# Mutations in a nanobody designed against a DUF4160 domain-containing protein

The target was a DUF4160 domain-containing protein from Bacteroidota.

Target sequence: MPEIFRFYGFSFFFYSREHEPIHVHVEGAEGFAKYNYDGNDFVLAISKGLKNNELKKIKFVIDENKDIIISRWKAYFED

Starting nanobody, numbered sequentially along the chain: EVQLLESGGGEVQPGGSLRLSCAASGFTVSSAFMSWYRQAPGKQREWVSIIVQFFPPRYAESVKGRFTISRDNAKNTLYLQMSSLRAEDTAVYYCARVQLAEGPRENSYIAPYWGQGTLVTVKP

Backbone model:
Amino acid sequence: MPEIFRFYGFSFFFYSREHEPIHVHVEGAEGFAKYNYDGNDFVLAISKGLKNNELKKIKFVIDENKDIIISRWKAYFED
Amino acid sequence: EVQLLESGGGEVQPGGSLRLSCAASGFTVSSAFMSWYRQAPGKQREWVSIIVQFFPPRYAESVKGRFTISRDNAKNTLYLQMSSLRAEDTAVYYCARVQLAEGPRENSYIAPYWGQGTLVTVKP
């Protein structure tokens, strides 16, 4: 599973399976989340064990690093 | 267009204090990862501090407890309050808008946008 980056104890990575739309998985100490890219924004698809405050922090990180996440997805899966 | 303009540098005695400012335009500082870097003569630029909304600020070990990063959202301005200054703090200080660097290392950033820098000189 290719990890994109880490920030404040959160790991941001892709799963290497299937022809899914662009997405990012996030794993923290207490749980995980998945955000799907809808062509404009990363939207929460599923979460477990993360508080709303943690999800808000994660979303902010994703939004501010969107171009890197999309660029790495394309480099990994669209070659 | 992203622009960053540092000010507030100058000469100071050891133990003194300065506040650096960075006026930003073309984006909102509160929605960005904002950092200070510095470059001493003959050395590579080094990371000093980062501020990200919703997260506590982080500092390089060499400045921890002496420097404070902050922002004023109404003025769209980033600050670095420096105290207990030492000769080794002499450097050009740069404001930067940053992104996370790829890889497992925390506190690793890419700085696509820089200001022109402001010189801080701590007298011997």

All structures and effects on binding described here were computed, not measured.

## A32V and V52R

The combination of A32V in CDR1 and V52R in CDR2 was predicted to be very harmful. In the starting design, the binder's Val52 rested against target Phe7 and Phe60, while its Ala32 only grazed target Phe60 and Glu64. The variant could not be placed reliably on the target. A long, charged arginine probably suited this aromatic patch poorly, although the two mutations were not separated.

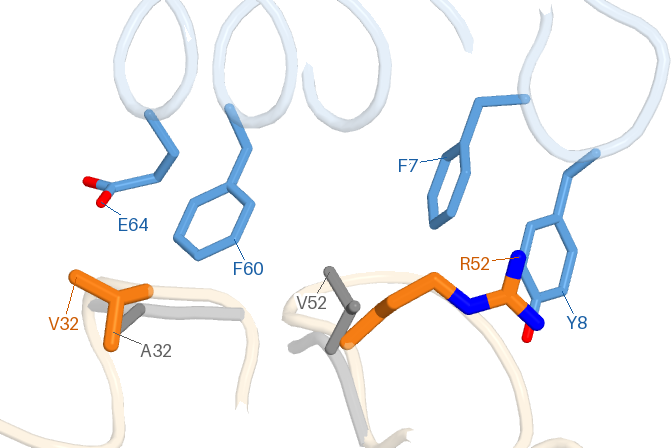
V52R and A32V laid onto the earlier pose, with old side chains gray, new ones orange, and target Phe7, Tyr8, Phe60 and Glu64 blue. These views use one predicted model apiece and draw its polar contacts as dashes; the description keeps to bonds found in a majority of the models.

## V52Y, P56A and R97Y

The calculation strongly disfavored V52Y with P56A and R97Y, and gave no dependable pose. Besides enlarging binder residue 52, the variant replaced Pro56, which lay against target Tyr8 and hydrogen-bonded to it through the backbone, and CDR3's Arg97, which formed a salt bridge with target Glu64. Crowding, a looser CDR2 or the missing charge could each have contributed. The starting design remained the baseline.

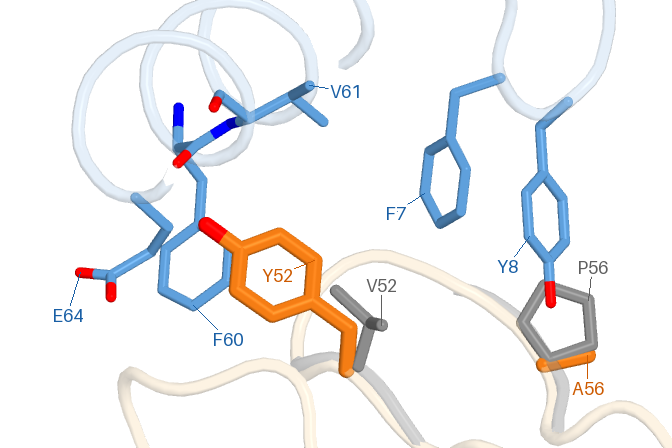
V52Y and P56A laid onto the earlier pose, with target Phe7, Tyr8, Phe60, Val61 and Glu64.

## R58Q

R58Q in CDR2 was predicted to be harmless but brought no gain, and was not kept. Glutamine packed against target Tyr8 as arginine had, and the binder's Glu106 picked up contacts with target Phe7 and Tyr8. In this background, the positive charge appeared dispensable.

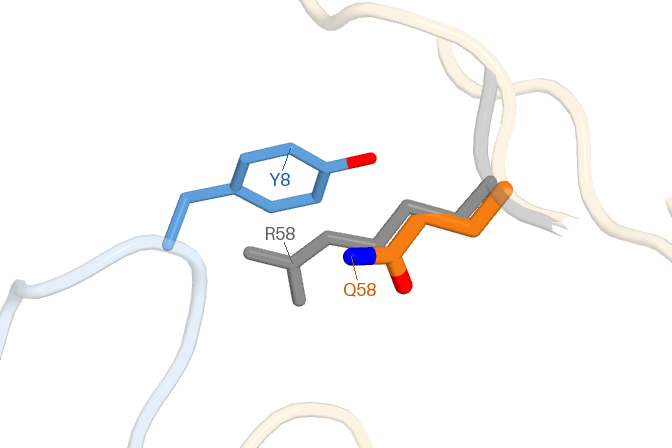
R58Q beside target Tyr8.

## E106D

E106D in CDR3 was favored by the calculation and became the baseline. The glutamate had packed only against target Arg6. Aspartate kept that contact, reached target Phe7 and hydrogen-bonded to the backbone of target Tyr8 and Gly9. The binder's Tyr109 also settled against Phe7. Shortening the side chain by one methylene apparently put the carboxylate where the target loop's backbone amides could donate to it.

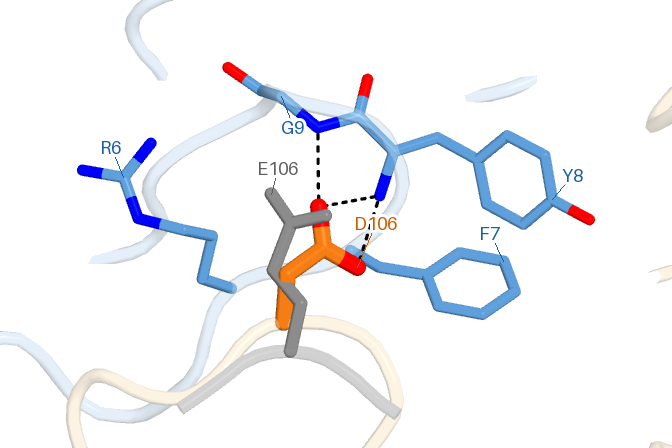
E106D with target Arg6, Phe7, Tyr8 and Gly9.

## Q53G and F55W

Together, Q53G and F55W in CDR2 were predicted to be neutral, and the baseline stood. The binder's Phe55 had contacted target Phe7, Tyr8, Lys57 and Val61. Tryptophan added target Phe10 and Ile58, plus a hydrogen bond to the Lys57 backbone. However, glycine gave up most of the glutamine's contact with target Phe60, and the binder's Phe54 lost target Lys56 and Phe60. Gains and losses may have cancelled.

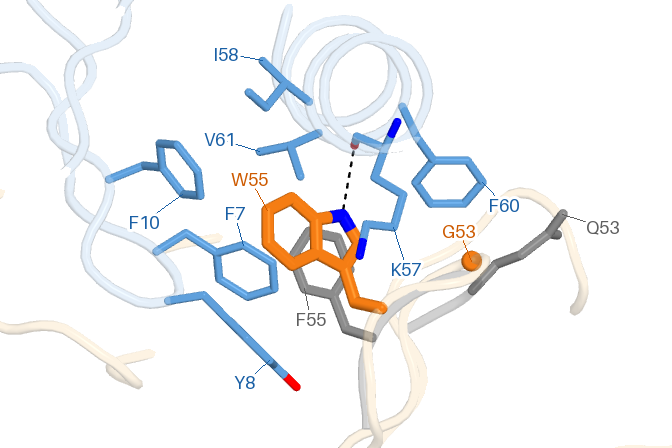
F55W and Q53G with target Phe7, Tyr8, Phe10, Lys57, Ile58, Phe60 and Val61.

## R105E

The CDR3 charge reversal R105E was predicted to be harmful and was dropped. Both side chains only brushed target Arg6, so the new carboxylate gained no salt bridge there. The binder's Asn107 added packing against target Phe7 and Tyr8, and the contacts did not explain the decline.

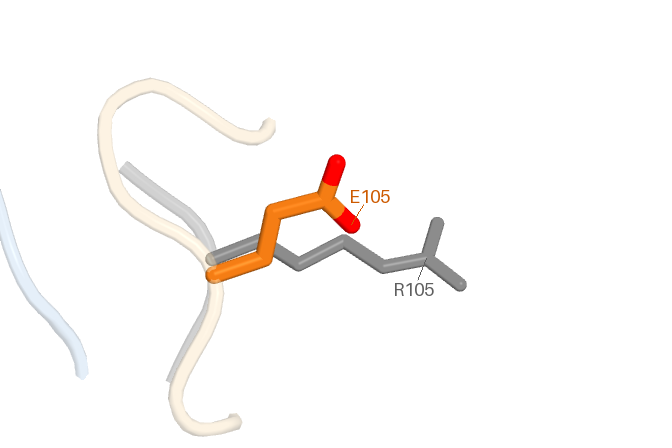
R105E, with no target residue near enough to be drawn.

## R58Y

The calculation disfavored R58Y, so arginine stayed. Whereas the arginine had packed against target Tyr8, tyrosine made only marginal contact, although the binder's Asn107 now reached that residue. A rigid ring may have been less able than a flexible chain to lie along Tyr8.

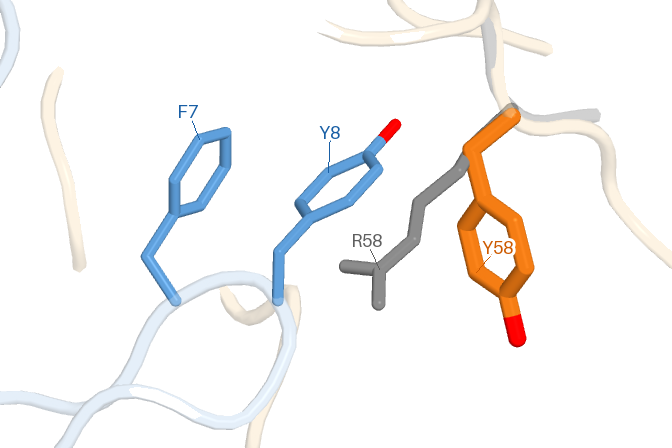
R58Y near target Phe7 and Tyr8.

## G103R

G103R in CDR3 was predicted to be harmful and was not retained. The glycine had formed a main-chain hydrogen bond with Ile4 in a target strand. Arginine lost this bond and scarcely reached target Glu3 and Ile4. The binder's Glu102 also left target Ile68, and its Asp106 lost both the packing on target Phe7 and the bond to target Tyr8. Adding a large side chain seemed to displace the surrounding loop.

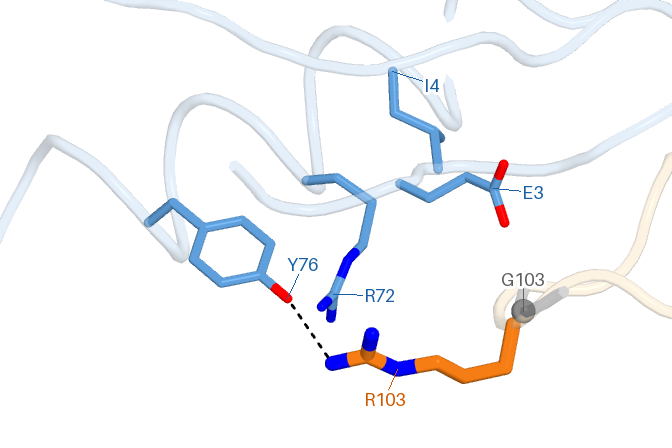
G103R with target Glu3, Ile4, Arg72 and Tyr76.

## S31R and N107G

S31R in CDR1 with N107G in CDR3 was predicted to be helpful, and both entered the baseline. The asparagine had made no consistent target contact, but glycine formed a main-chain hydrogen bond with target Arg6. The new arginine, like the serine, only skimmed target Phe60 and Glu64, and the binder's Glu102 lost its packing on target Ile68. Glycine's flexibility plausibly let CDR3 approach the strand, though neither mutation was tested alone.

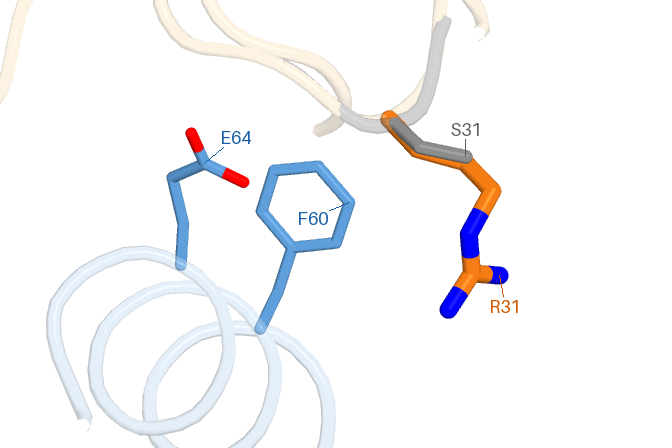
S31R near target Phe60 and Glu64.

## G103I and R105K

The pair G103I and R105K was strongly disfavored and was discarded. Isoleucine preserved the main-chain bond to target Ile4, and lysine stayed at the fringe of target Arg6. Binder Glu102 and Pro104 gained contacts with target Ile68 and Glu3, respectively. Further along the loop, however, Asp106 stopped packing on target Tyr8 and Gly107 lost its bond to target Arg6, which suggested a poorer fit along the strand.

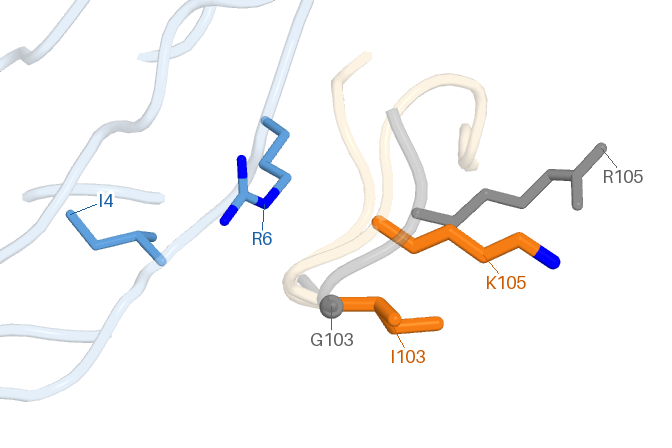
G103I and R105K with target Ile4 and Arg6.

## P112L

The calculation favored P112L, near the end of CDR3, and it was carried forward. Neither proline nor leucine touched the target consistently, and the only contact change was that the binder's Phe54 left target Lys57. The contacts did not account for the gain, although removing proline's backbone restraint might have helped the loop indirectly.

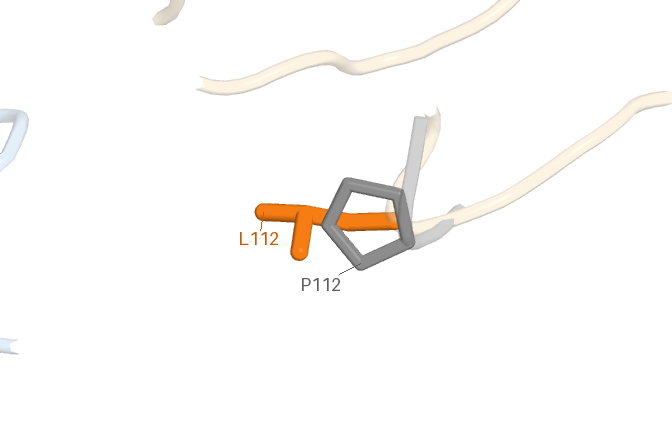
P112L, with no target residue within drawing range.

## F55S, P57L and L100F

Combining F55S, P57L and L100F was predicted to be very harmful, and none was kept. In the baseline, binder Phe55 spanned target Phe7, Tyr8, Lys57 and Val61, while binder Pro57 hardly met Tyr8. Leu100 in CDR3 lay against target Phe5, Phe7 and Asn65, with a backbone hydrogen bond to Asn65. No reliable binding pose emerged for the variant. Removing one hydrophobic anchor while enlarging another was a likely cause, but individual effects were unresolved.

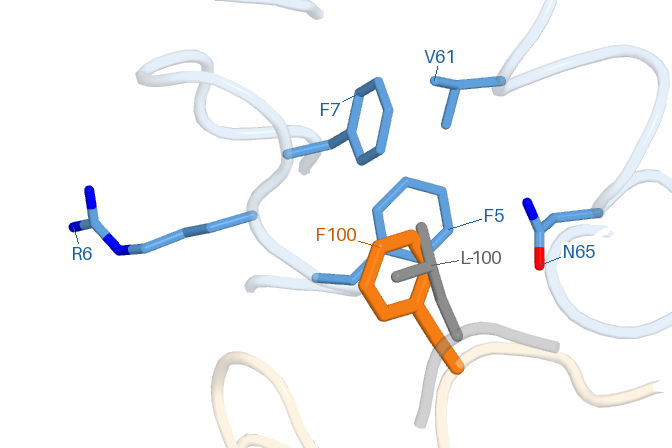
L100F with target Phe5, Arg6, Phe7, Val61 and Asn65.

## I110Y

I110Y in CDR3 made essentially no predicted difference and was not adopted at this step. Neither side chain held a persistent contact with the target, which probably explained why the larger ring was tolerated.

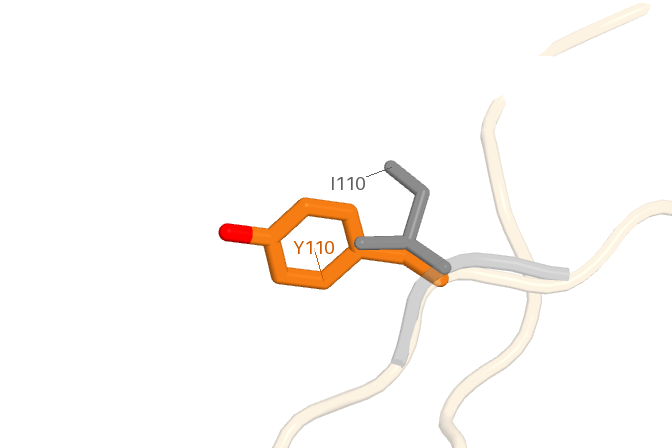
I110Y, with no target residue close enough to show.

## F55W

On its own, F55W was disfavored, and phenylalanine stayed. Tryptophan retained the existing contacts, added target Phe10 and hydrogen-bonded to the backbone of target Lys57, which the binder's Phe54 also regained. In CDR3, however, Gly107 lost its bond to target Arg6 and Tyr109 left target Phe7. As in the variant with Q53G, local gains came with losses elsewhere, perhaps because the larger ring shifted how the binder sat.

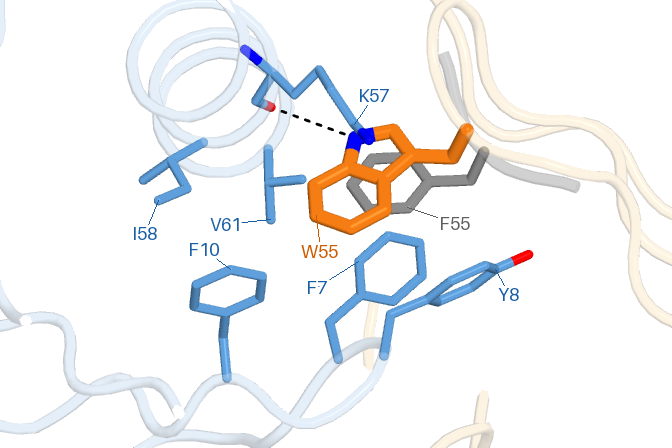
F55W among target Phe7, Tyr8, Phe10, Lys57, Ile58 and Val61.

## V29F, Q99R and I110Y

The variant carrying V29F, Q99R and I110Y was predicted to be helpful and became the baseline. Arg99 in CDR3 packed against target Ile68 as glutamine had, while binder positions 29 (CDR1) and 110 made no lasting target contact before or after. The new contacts arose elsewhere: binder Arg31 closed onto target Phe60 and Glu64, and binder Phe54 returned to target Lys57. The mutations may have repositioned the loops. I110Y alone had been neutral, but no single mutation could be credited.

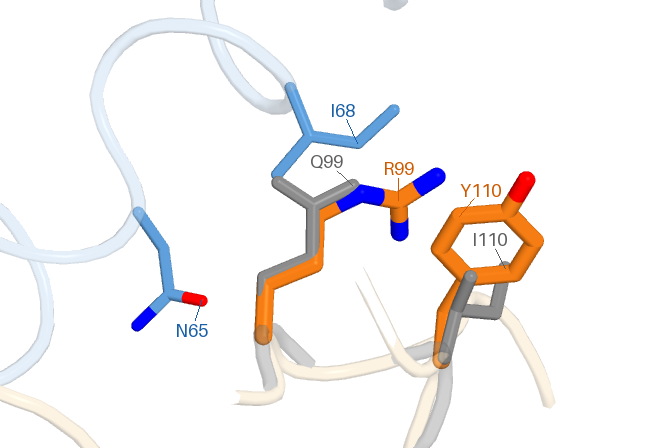
Q99R and I110Y with target Asn65 and Ile68.

## G103I

As a single mutation, G103I was predicted to be harmful and was rejected. The bond to target Ile4 survived, and binder Phe33 and Pro104 gained target Val61 and Glu3, respectively. In exchange, CDR3 lost the salt bridge from Glu102 to target Arg72, the packing of Asp106 on target Tyr8 and the bond from Gly107 to target Arg6. Every variant replacing Gly103 had thus disturbed nearby contacts, suggesting that the loop's shape depended on glycine.

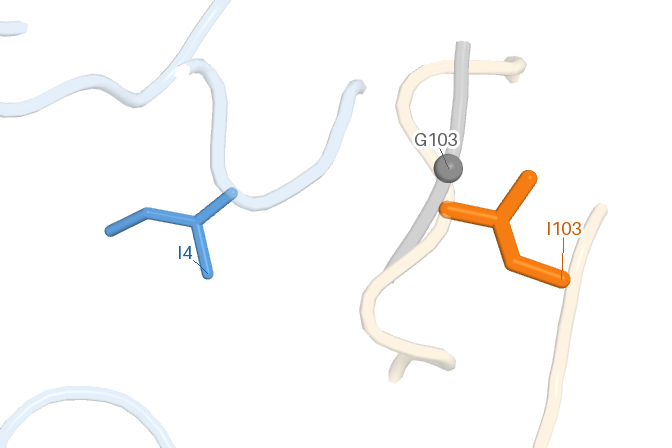
G103I beside target Ile4.

## R58I

The calculation strongly disfavored R58I, leaving the baseline unchanged. Isoleucine still lay against target Tyr8, but the binder's Asp106 no longer did, and its Gly107 lost the bond to target Arg6. A branched, nonpolar side chain may have disrupted how CDR2 and CDR3 met around Tyr8.

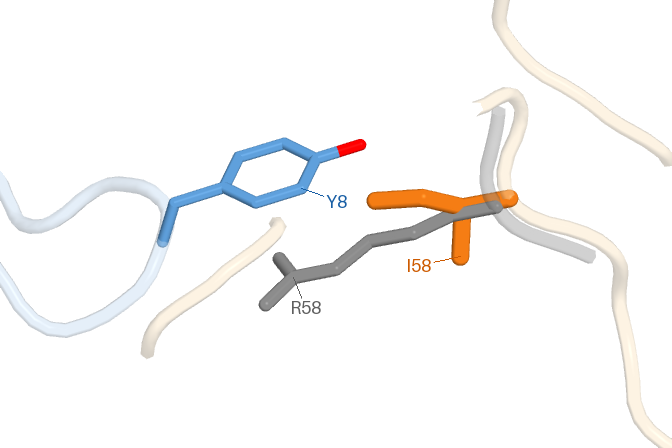
R58I beside target Tyr8.

## Q53D, F55Y and E102I

Q53D, F55Y and E102I were together predicted to be harmful and were not kept. Tyrosine matched the phenylalanine's contacts, but aspartate largely withdrew from target Phe60. Isoleucine preserved the glutamate's packing on target Ile4, Ile68 and Arg72 but could not form its salt bridge to Arg72. Binder Phe33 gained target Val61, while binder Asp106 lost its packing on target Tyr8 and binder Gly107 its bond to target Arg6. Any of these losses could have contributed.

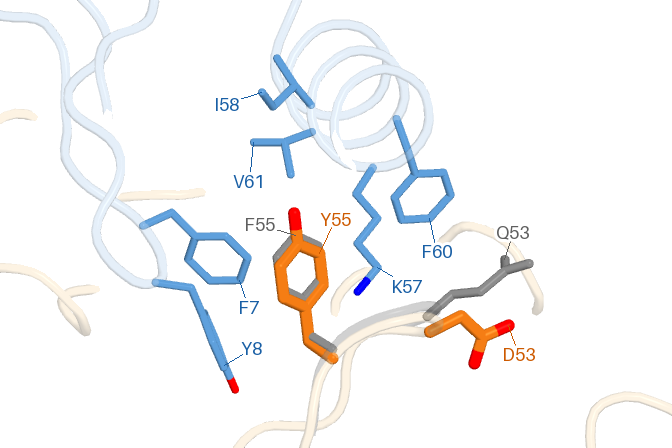
F55Y and Q53D with target Phe7, Tyr8, Lys57, Ile58, Phe60 and Val61.

## R58Q in a changed background

Repeated on the current baseline, R58Q was disfavored, and arginine was retained. Both side chains packed against target Tyr8, so the contacts offered no explanation. Because the same mutation had been harmless in the starting design, the value of arginine appeared to depend on the mutations acquired since.

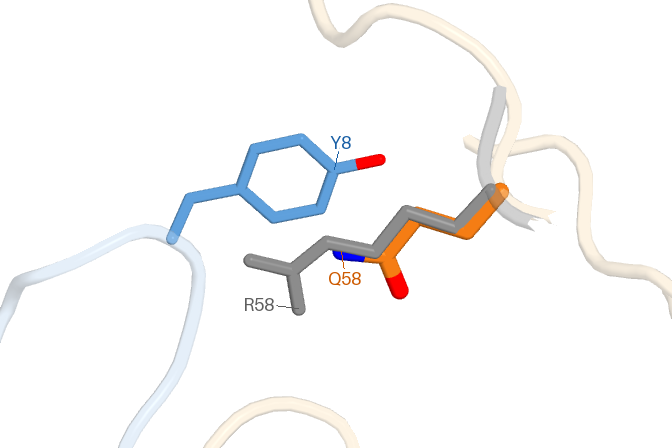
R58Q next to target Tyr8.

## The resulting design and what the predictions favor

The best design carried V29F, S31R, Q99R, E106D, N107G, I110Y and P112L. The calculation favored it over the start by a large margin, and its interface was predicted with confidence.

Final sequence: EVQLLESGGGEVQPGGSLRLSCAASGFTFSRAFMSWYRQAPGKQREWVSIIVQFFPPRYAESVKGRFTISRDNAKNTLYLQMSSLRAEDTAVYYCARVRLAEGPRDGSYYALYWGQGTLVTVKP

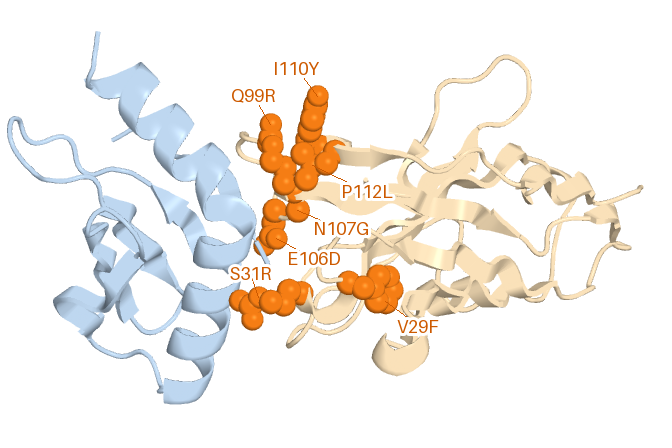
The whole final complex, with the target pale blue, the binder pale orange and side chains that differ from the start as orange spheres.

The predictions favor a binder that covers the hydrophobic surface formed by target Phe5, Phe7, Tyr8, Phe60 and Val61. Here that took aromatic side chains at binder positions 33, 54, 55 and 109, the aliphatic Val52, Pro56 and Leu100, and Gln53 against target Phe60. Arginine was the preferred residue at binder position 58, alongside target Tyr8.

Along the target's strand and the loop that follows it, the predictions favor backbone recognition: glycines at binder positions 103 and 107 bonded to target Ile4 and Arg6, and a short acidic side chain at 106 bonded to target Tyr8 and Gly9. On the helical side they favor complementary charges, with binder Arg31 pairing with target Glu64 and binder Glu102 with target Arg72, while the long chain of binder Arg99 rests on target Ile68. Positions outside the interface can also matter, as leucine at 112 showed.

The predictions argue against replacing binder Gly103 or Arg58, reversing the charge at 105, or enlarging Phe55 to tryptophan. Bulky residues at 52, and serine at 55 with phenylalanine at 100, also look risky, though they were tried only alongside other mutations. Extra local contact was not favored when it cost CDR3 its hydrogen bonds to the target strand.